The target is a nitroreductase from Mycobacteriaceae.

Target sequence: MPDDPARLATFFARANAVVRPLLQSPLHGLVSGRLMLLSYTGGKTGKQYRFTVGYFPWDDGDVIVFSSANWAKTIGSAKNVCVLIKRRWFEARPTVIGQLEQKADVLGDFATRNGPRAAKGLMLGLPGDRQPNRQQLLDAAARTTIVRLALATTK

Starting minibinder sequence: MDAEEFATMLVSMFDKIQQEDFEDEEDMVAYAARQFRKNTSGSPEEKALFVAGIVVLWRQYRRQRRRRRR

Predicted complex (target, then binder):
């Protein structure tokens, strides 16, 4: 990693030049299909929050998020929760999944649906070469909060 | 490296980046690059794409954070 400002600027310029053609590839479509804009009014603060977060499709048209960030722990009390996915706004009803066994079940299902390499990509200590065993799922579950969002079309 | 693994790792890294209080972009990039090497055997081209994707997401995050805070 360059530590000289001029070398650092050159590094980022070259990264951008390589990224632009690759972002027009099918990988860009997949990555953009995993990002959403999350908007809500904080239950305690009353402030409006809006930021990009990763998500994964789930059953019944729901989406899930894995995060240990504070917003994920507190979103259950938020008001006016909405998400923007692929240029459409949805009202979202959040459920914070906090029970360890339930989180382990979700992680096991994730690994089954997406494969063990994708599950390792969650960076929760899951193996990438096999389906995780129960203890591995419990250990990973302890490292994250899971938010499930039930989506409904606005307007 | 398959597309689902790449996408999962990118959005998961973005979550971690949002939790870290990096002082500047080069520290964040070094962290992301180290995590890529630690968690995958991806090619230099895949690493460059991963780092570039994280930089885009982090800049959006910092822009939104500055507007709310300032």
């Amino acid at each position: 990693m360059p530590d000289d400002p001029a070398r650092l600027a050159t590094f980022f310029a070259r990264a951008n030049a390589v990224v632009r053609p690759l972002l027009q590839s099918p990988l860009h479509g997949l990555v953009s299909g995993r990002l959403m804009l999350l908007s809500y009014t904080g239950g305690k603060t009353g402030k409006q929050y809006r930021f990009t977060v990763g998500y994964f499709p789930w059953d019944d048209g729901d989406v899930i998020v894995f995060s240990s960030a504070n917003w994920a722990k507190t979103i259950g009390s938020a008001k006016n929760v909405c998400v923007l996915i692929k240029r459409r706004w949805f009202e979202a009803r959040p459920t914070v999944i906090g029970q360890l066994e339930q989180k382990a079940d979700v992680l096991g299902d994730f690994a089954t649906r997406n494969g063990p390499r994708a599950a390792k990509g969650l960076m929760l200590g899951l193996p990438g070469d096999r389906q995780p065993n129960r203890q591995q799922l419990l250990d990973a579950a302890a490292r994250t909060t899971i938010v499930r969002l039930a989506l409904a079309t606005t307007k | 490296m398959d597309a689902e693994e790449f996408a999962t790792m990118l959005v998961s890294m973005f979550d971690k980046i949002q939790q870290e209080d990096f002082e500047d972009e080069e520290d964040m990039v070094a962290y992301a690059a180290r995590q890529f090497r630690k968690n995958t055997s991806g090619s230099p081209e895949e690493k460059a794409l991963f780092v570039a994707g994280i930089v885009v997401l982090w800049r959006q995050y910092r822009r939104q954070r500055r507007r709310r805070r300032r």

All structures, and all judgments of whether a change strengthens, weakens or maintains binding, are computed rather than measured.

The first mutant, with binder replacements E5Y, M13L, D15K and V29L, is predicted to be strongly deleterious. In the starting design, E5 forms a salt bridge with target R117, D15 hydrogen-bonds to target S67, M13 rests on target M123, and V29 meets target F11 and F12. The mutant cannot be placed reliably, so its contacts are unknown, and the starting design remains the running best.

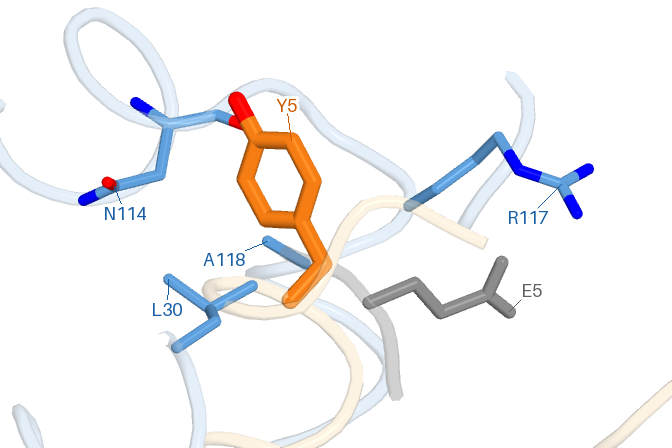
E5Y near target R117 and A118, with the mutant superposed on the earlier pose (old side chain gray, new orange, target residues blue). Here and below, any dashes link polar atoms that lie close in one sampled model; only those that persist from model to model count as bonds in the text.

Q64E alone is expected to enhance affinity greatly and becomes the running best. In helix 3, the glutamine grazes target L37, F51 and T52, and the glutamate only T52. Elsewhere, binder Q35 gains contact with target M123 while V11 loses target L35. These small differences do not explain the size of the gain.

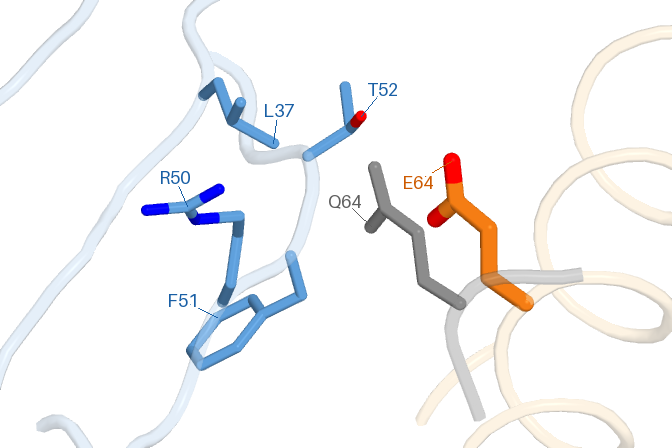
Q64E beside target L37, R50, F51 and T52.

The combination E4Y, V11L, K16M and R59M is computed to be unfavorable and is dropped. In helix 1, Y4 exchanges a salt bridge with target R34 for packing against L30, and L11 reaches target R34 and L35 but leaves G54. M16 keeps contact with target M123, and position 59 stays unengaged. The binder shifts, and its Q18 loses a hydrogen bond to the target T52 backbone. The lost polar contacts may outweigh the new interactions.

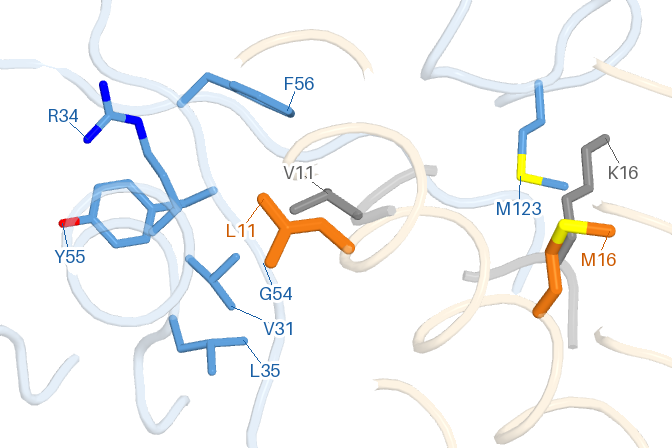
V11L and K16M with target R34, L35, G54, F56 and M123.

With E4N, Q35K and R68N, computed binding goes up, and all three enter the running best. N4 hydrogen-bonds to target R34 in place of the salt bridge, and K35 still lies against target M123. N68 retains the bond to the target R50 backbone and adds packing with Y49. Binder E64 also settles against target F51 and T52, suggesting a closer fit of helix 3 along this strand.

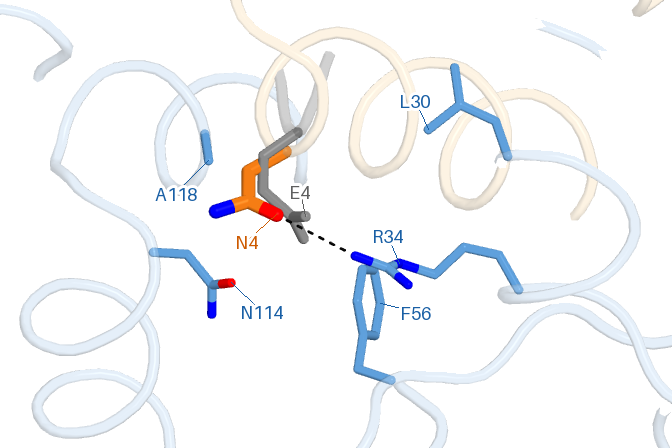
E4N near target L30, R34 and N114.

The mutant carrying A3K, S12A, N39Y and N68Q is predicted to be neutral and is not kept. Y39 packs against target K120 and M123, which asparagine only brushes, and K3 preserves contact with target L30. However, A12 lacks the hydroxyl that bonds to the target G121 backbone, and Q68 loses target Y49. Gains and losses may cancel.

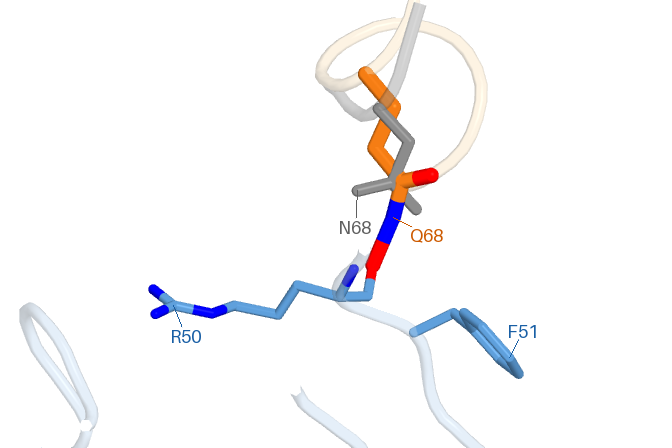
N68Q beside target R50 and F51, with the old binder superposed on the new pose.

E64R leaves computed binding about the same, and E64 stays. Arginine still hydrogen-bonds to target T52, but gives up the bond to its backbone and the packing against target F51 and T52. Tolerance of this reversal suggests that negative charge is not essential here.

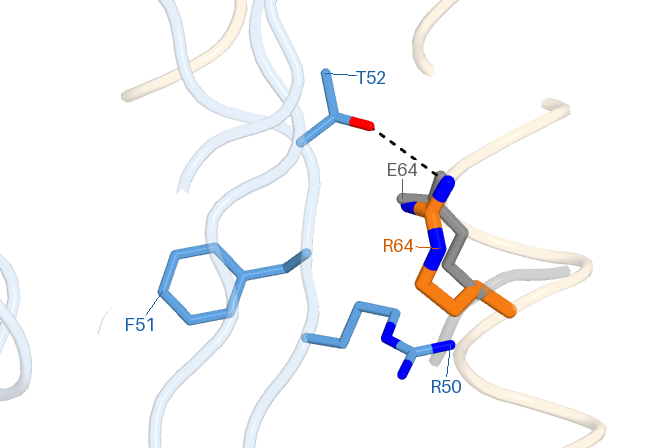
E64R beside target R50, F51 and T52, with the old binder superposed on the new pose.

S12L is strongly disfavored by the calculation and is discarded. Leucine adds contacts with target F56 and F66 but cannot make serine's hydrogen bond to the target G121 backbone. Binder D2 and E5 also lose their salt bridges to target R117. The larger side chain probably disturbs the seating of helix 1, despite its hydrophobic surroundings.

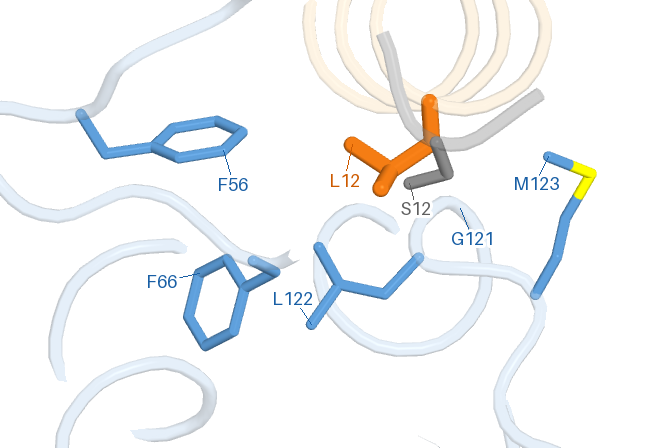
S12L among target F56, F66, G121 and L122.

Together, E5D, D15F, N39M and L49F are expected to reduce affinity sharply, and none is retained. No dependable model of the complex emerges. Aspartate shortens the side chain that pairs with target R117, and phenylalanine cannot reproduce the hydrogen bond from D15 to target S67. These are plausible causes, since binder N39 and L49 make little contact beforehand, but neither is tested alone.

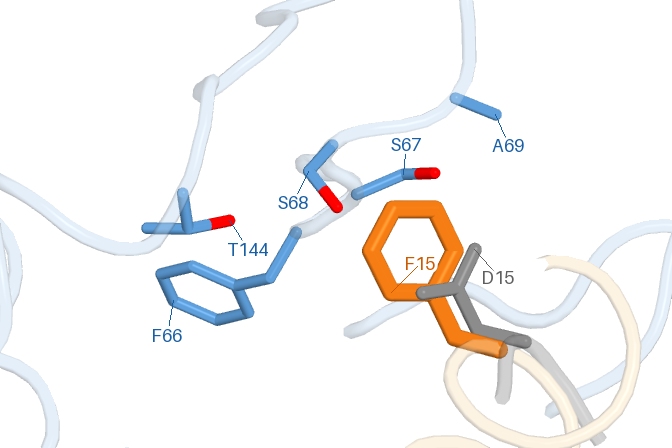
D15F near target S67, S68 and A69, with the mutant superposed on the earlier pose.

The set N4Y, D15S, Q60R and R69L is computed to be highly unfavorable and is rejected. Y4 bonds to target R34 and N114, and L69 meets target R50. Meanwhile, position 15 switches its hydrogen bond from target S67 to the G54 backbone, position 60 loses its bond to target T52, and the binder moves. The added contacts apparently cannot compensate for this rearrangement.

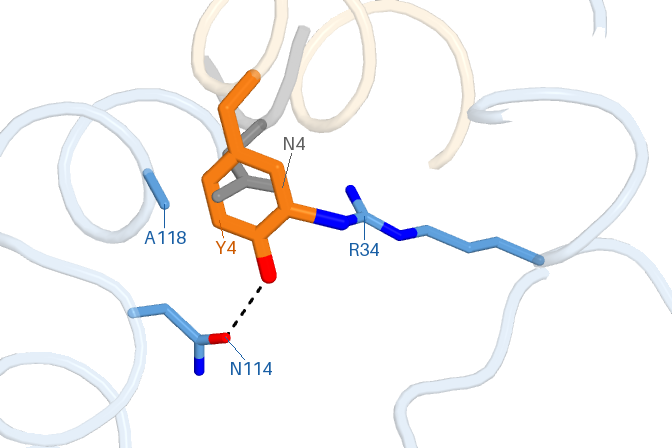
N4Y with target R34, N114 and A118.

Combining A3K, N39Y, G53I and R67E is predicted to be beneficial, giving a new running best. Where glycine has no lasting contact, I53 extends from helix 3 onto the hydrophobic target residues L22 and V31. R67E removes a positive charge close to target R50. Y39 lies against target K120 and M123, and K3 against target L30. Since A3K and N39Y also occur in a neutral mutant, G53I and R67E are attractive explanations, although no replacement is isolated.

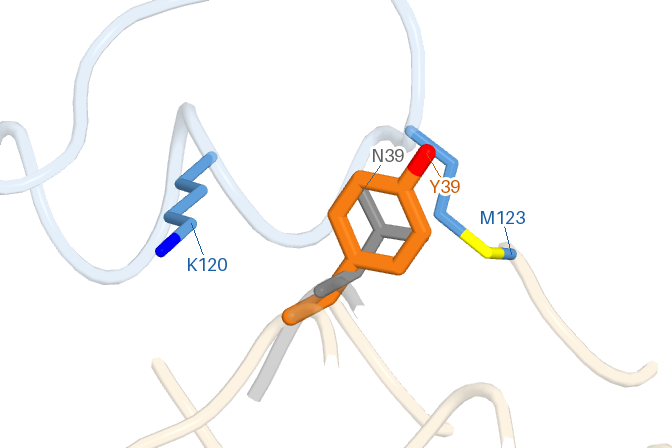
N39Y beside target K120 and M123.

With Q19H, A48V, L57V and E64I, computed binding goes down, so the running best stands. H19 retains contact with target A69 but loses the hydrogen bond to S68. The shorter V57 scarcely reaches target L35, and I64 keeps target F51 while forfeiting the bonds to T52. Position 48 stays unengaged. Both lost hydrogen bonds and looser packing may contribute.

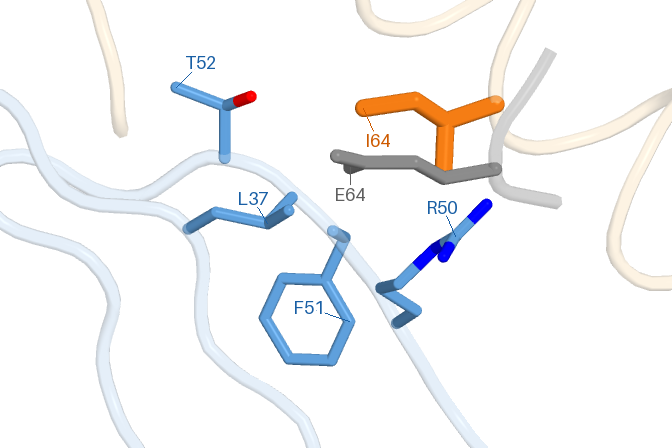
E64I near target L37, R50, F51 and T52.

M13W is predicted to be strongly deleterious and is not adopted. Methionine packs against target M123, whereas tryptophan hardly meets it, and neighboring binder F14 loses target L35. A flexible chain seems to fit here better than a broad, rigid ring.

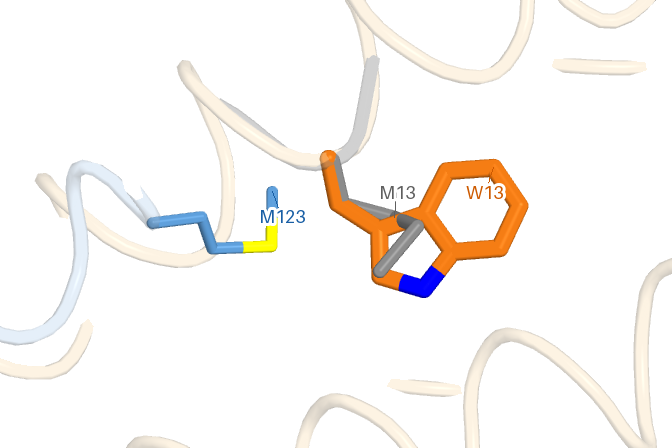
M13W beside target M123.

K38E is computed to be neutral, and lysine is kept. Either side chain only skims target K120 from helix 2, which may be why an opposite charge brings no benefit.

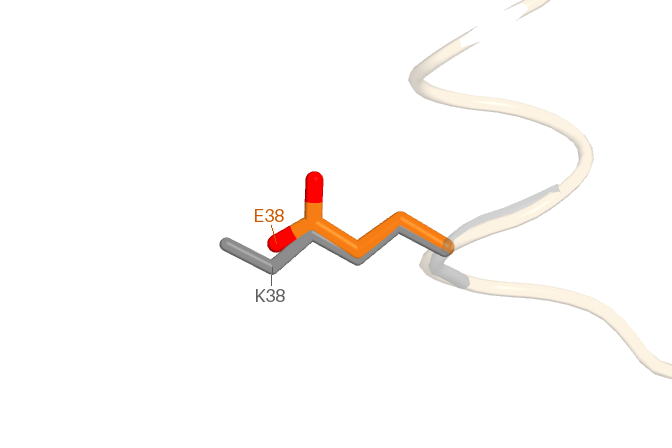
K38E, with the old binder superposed on the new pose and no target residue near enough to draw.

The mutant with T8L, A33Y and A52W is expected to reduce affinity greatly and is set aside. Y33 reaches target M1, and W52 spreads over target A15, N16, V19 and L23. Yet L8 loses threonine's contact with target L122, and binder K3, N4 and A7 lose their packing on target L30, N114 and R34, respectively. Disturbing helix 1 may cost more than the aromatic contacts supply.

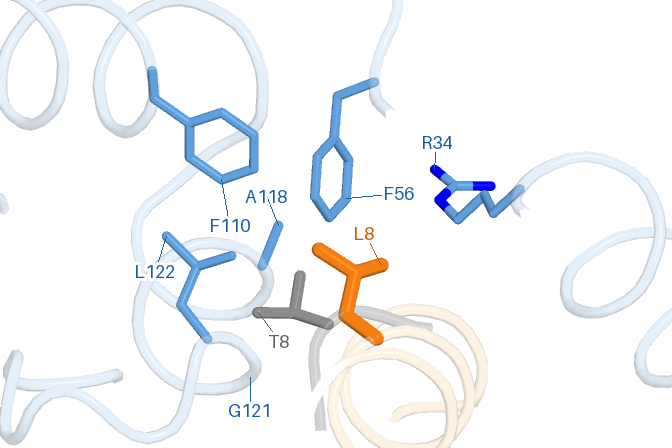
T8L among target F56, F110, A118, G121 and L122.

R69E has little effect on computed binding and is not carried forward. Near the binder's C terminus, arginine only grazes target K47 and glutamate finds no stable partner, consistent with a peripheral position.

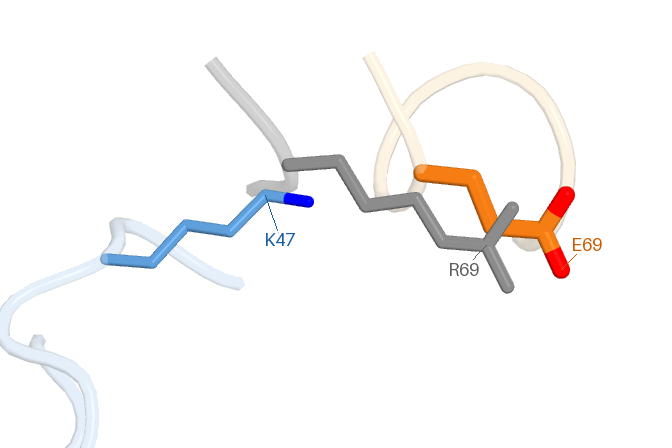
R69E near target K47.

F14L, R59N and Q60R are jointly predicted to be neutral, leaving the running best unchanged. L14 preserves packing with target T52 and V53 but not L35, and position 60 remains marginal. N59 loses target F12, which binder E25 and V29 now contact, perhaps in compensation.

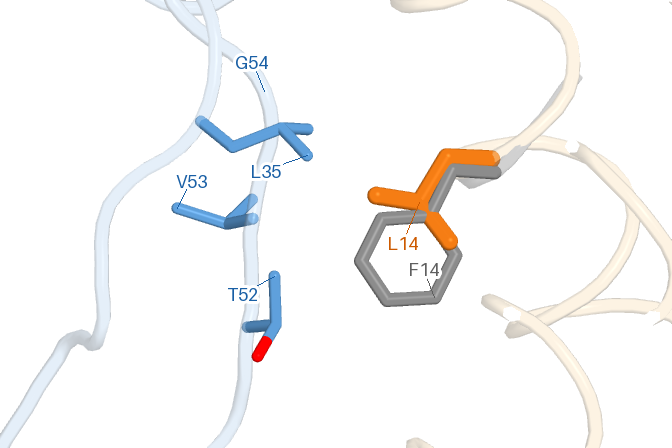
F14L beside target L35, T52, V53 and G54.

The combination N4H, S41E, R59E and E64K is strongly disfavored by the calculation and is dropped. H4 loosens contact with target N114, E41 has no partner, E59 leaves target F12, and K64 loses target F51 and T52. The binder also shifts. Because positions 59 and 64 each change in neutral mutants, the penalty may reflect accumulated losses, including the complete release of target T52 by position 64.

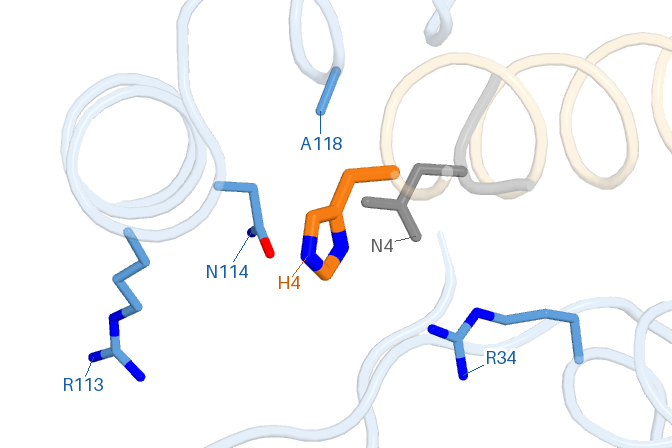
N4H near target R34, R113, N114 and A118.

A mutant bearing E5K, K38R, L57Y and E64D is computed to be unfavorable and is not kept. K5 still lies against target R117 but cannot form the salt bridge, and R38 is unengaged. Y57 trades target L35 for packing and a backbone hydrogen bond at T52, while D64 appears too short to reach that strand. The losses at binder positions 5 and 64 plausibly outweigh the new bonds.

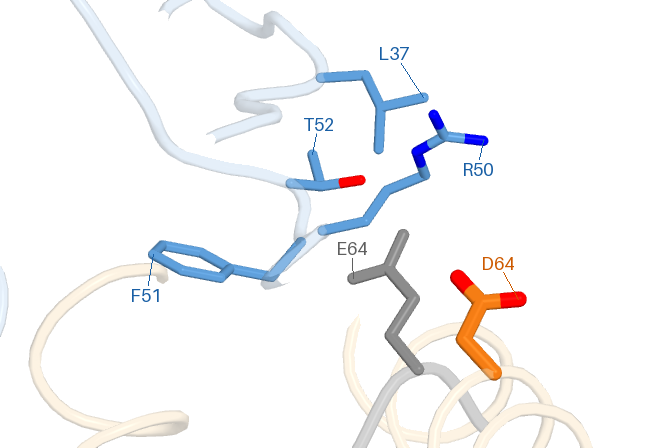
E64D near target L37, R50, F51 and T52.

The best design overall carries A3K, E4N, Q35K, N39Y, G53I, Q64E, R67E and R68N. It is predicted to bind far better than the starting design, with a confidently modelled interface.

Final sequence: MDKNEFATMLVSMFDKIQQEDFEDEEDMVAYAARKFRKYTSGSPEEKALFVAIIVVLWRQYRRERRENRR

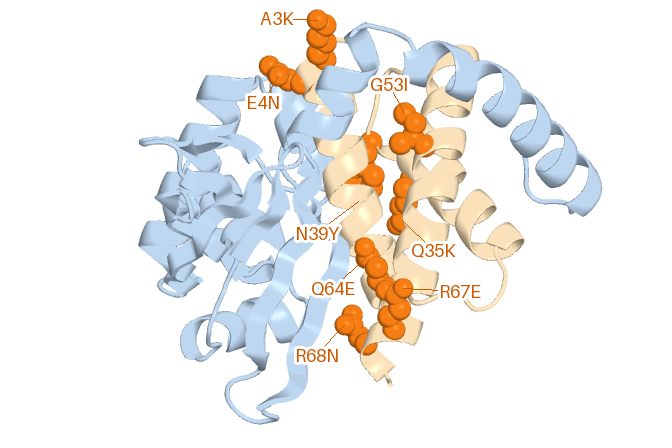
The final complex, with the target pale blue, the binder pale orange and side chains that differ from the start as orange spheres.

The predictions favor a closely seated helix 1, with compact T8 and S12 against target G121 and L122, flexible M13 against target M123, and a hydrophobic residue at 14 beside target T52 and V53. They also favor keeping E5 for target R117, D15 for target S67 and Q19 for target S68, although the evidence for these and for T8 comes from combined replacements.

On helix 3, the favored designs place aliphatic side chains at 53 and 57 against target L22, V31 and L35, and avoid a positive charge at 67 near target R50. Position 64 suits a long side chain that hydrogen-bonds to target T52: glutamate gives the only isolated gain, and arginine performs similarly. Helix 2 covers target M123 with K35 and Y39, while charge at 38 or 69 matters little. The calculations disfavor extra bulk at binder positions 12 and 13, and new aromatic contacts gained at the expense of the fit of helix 1.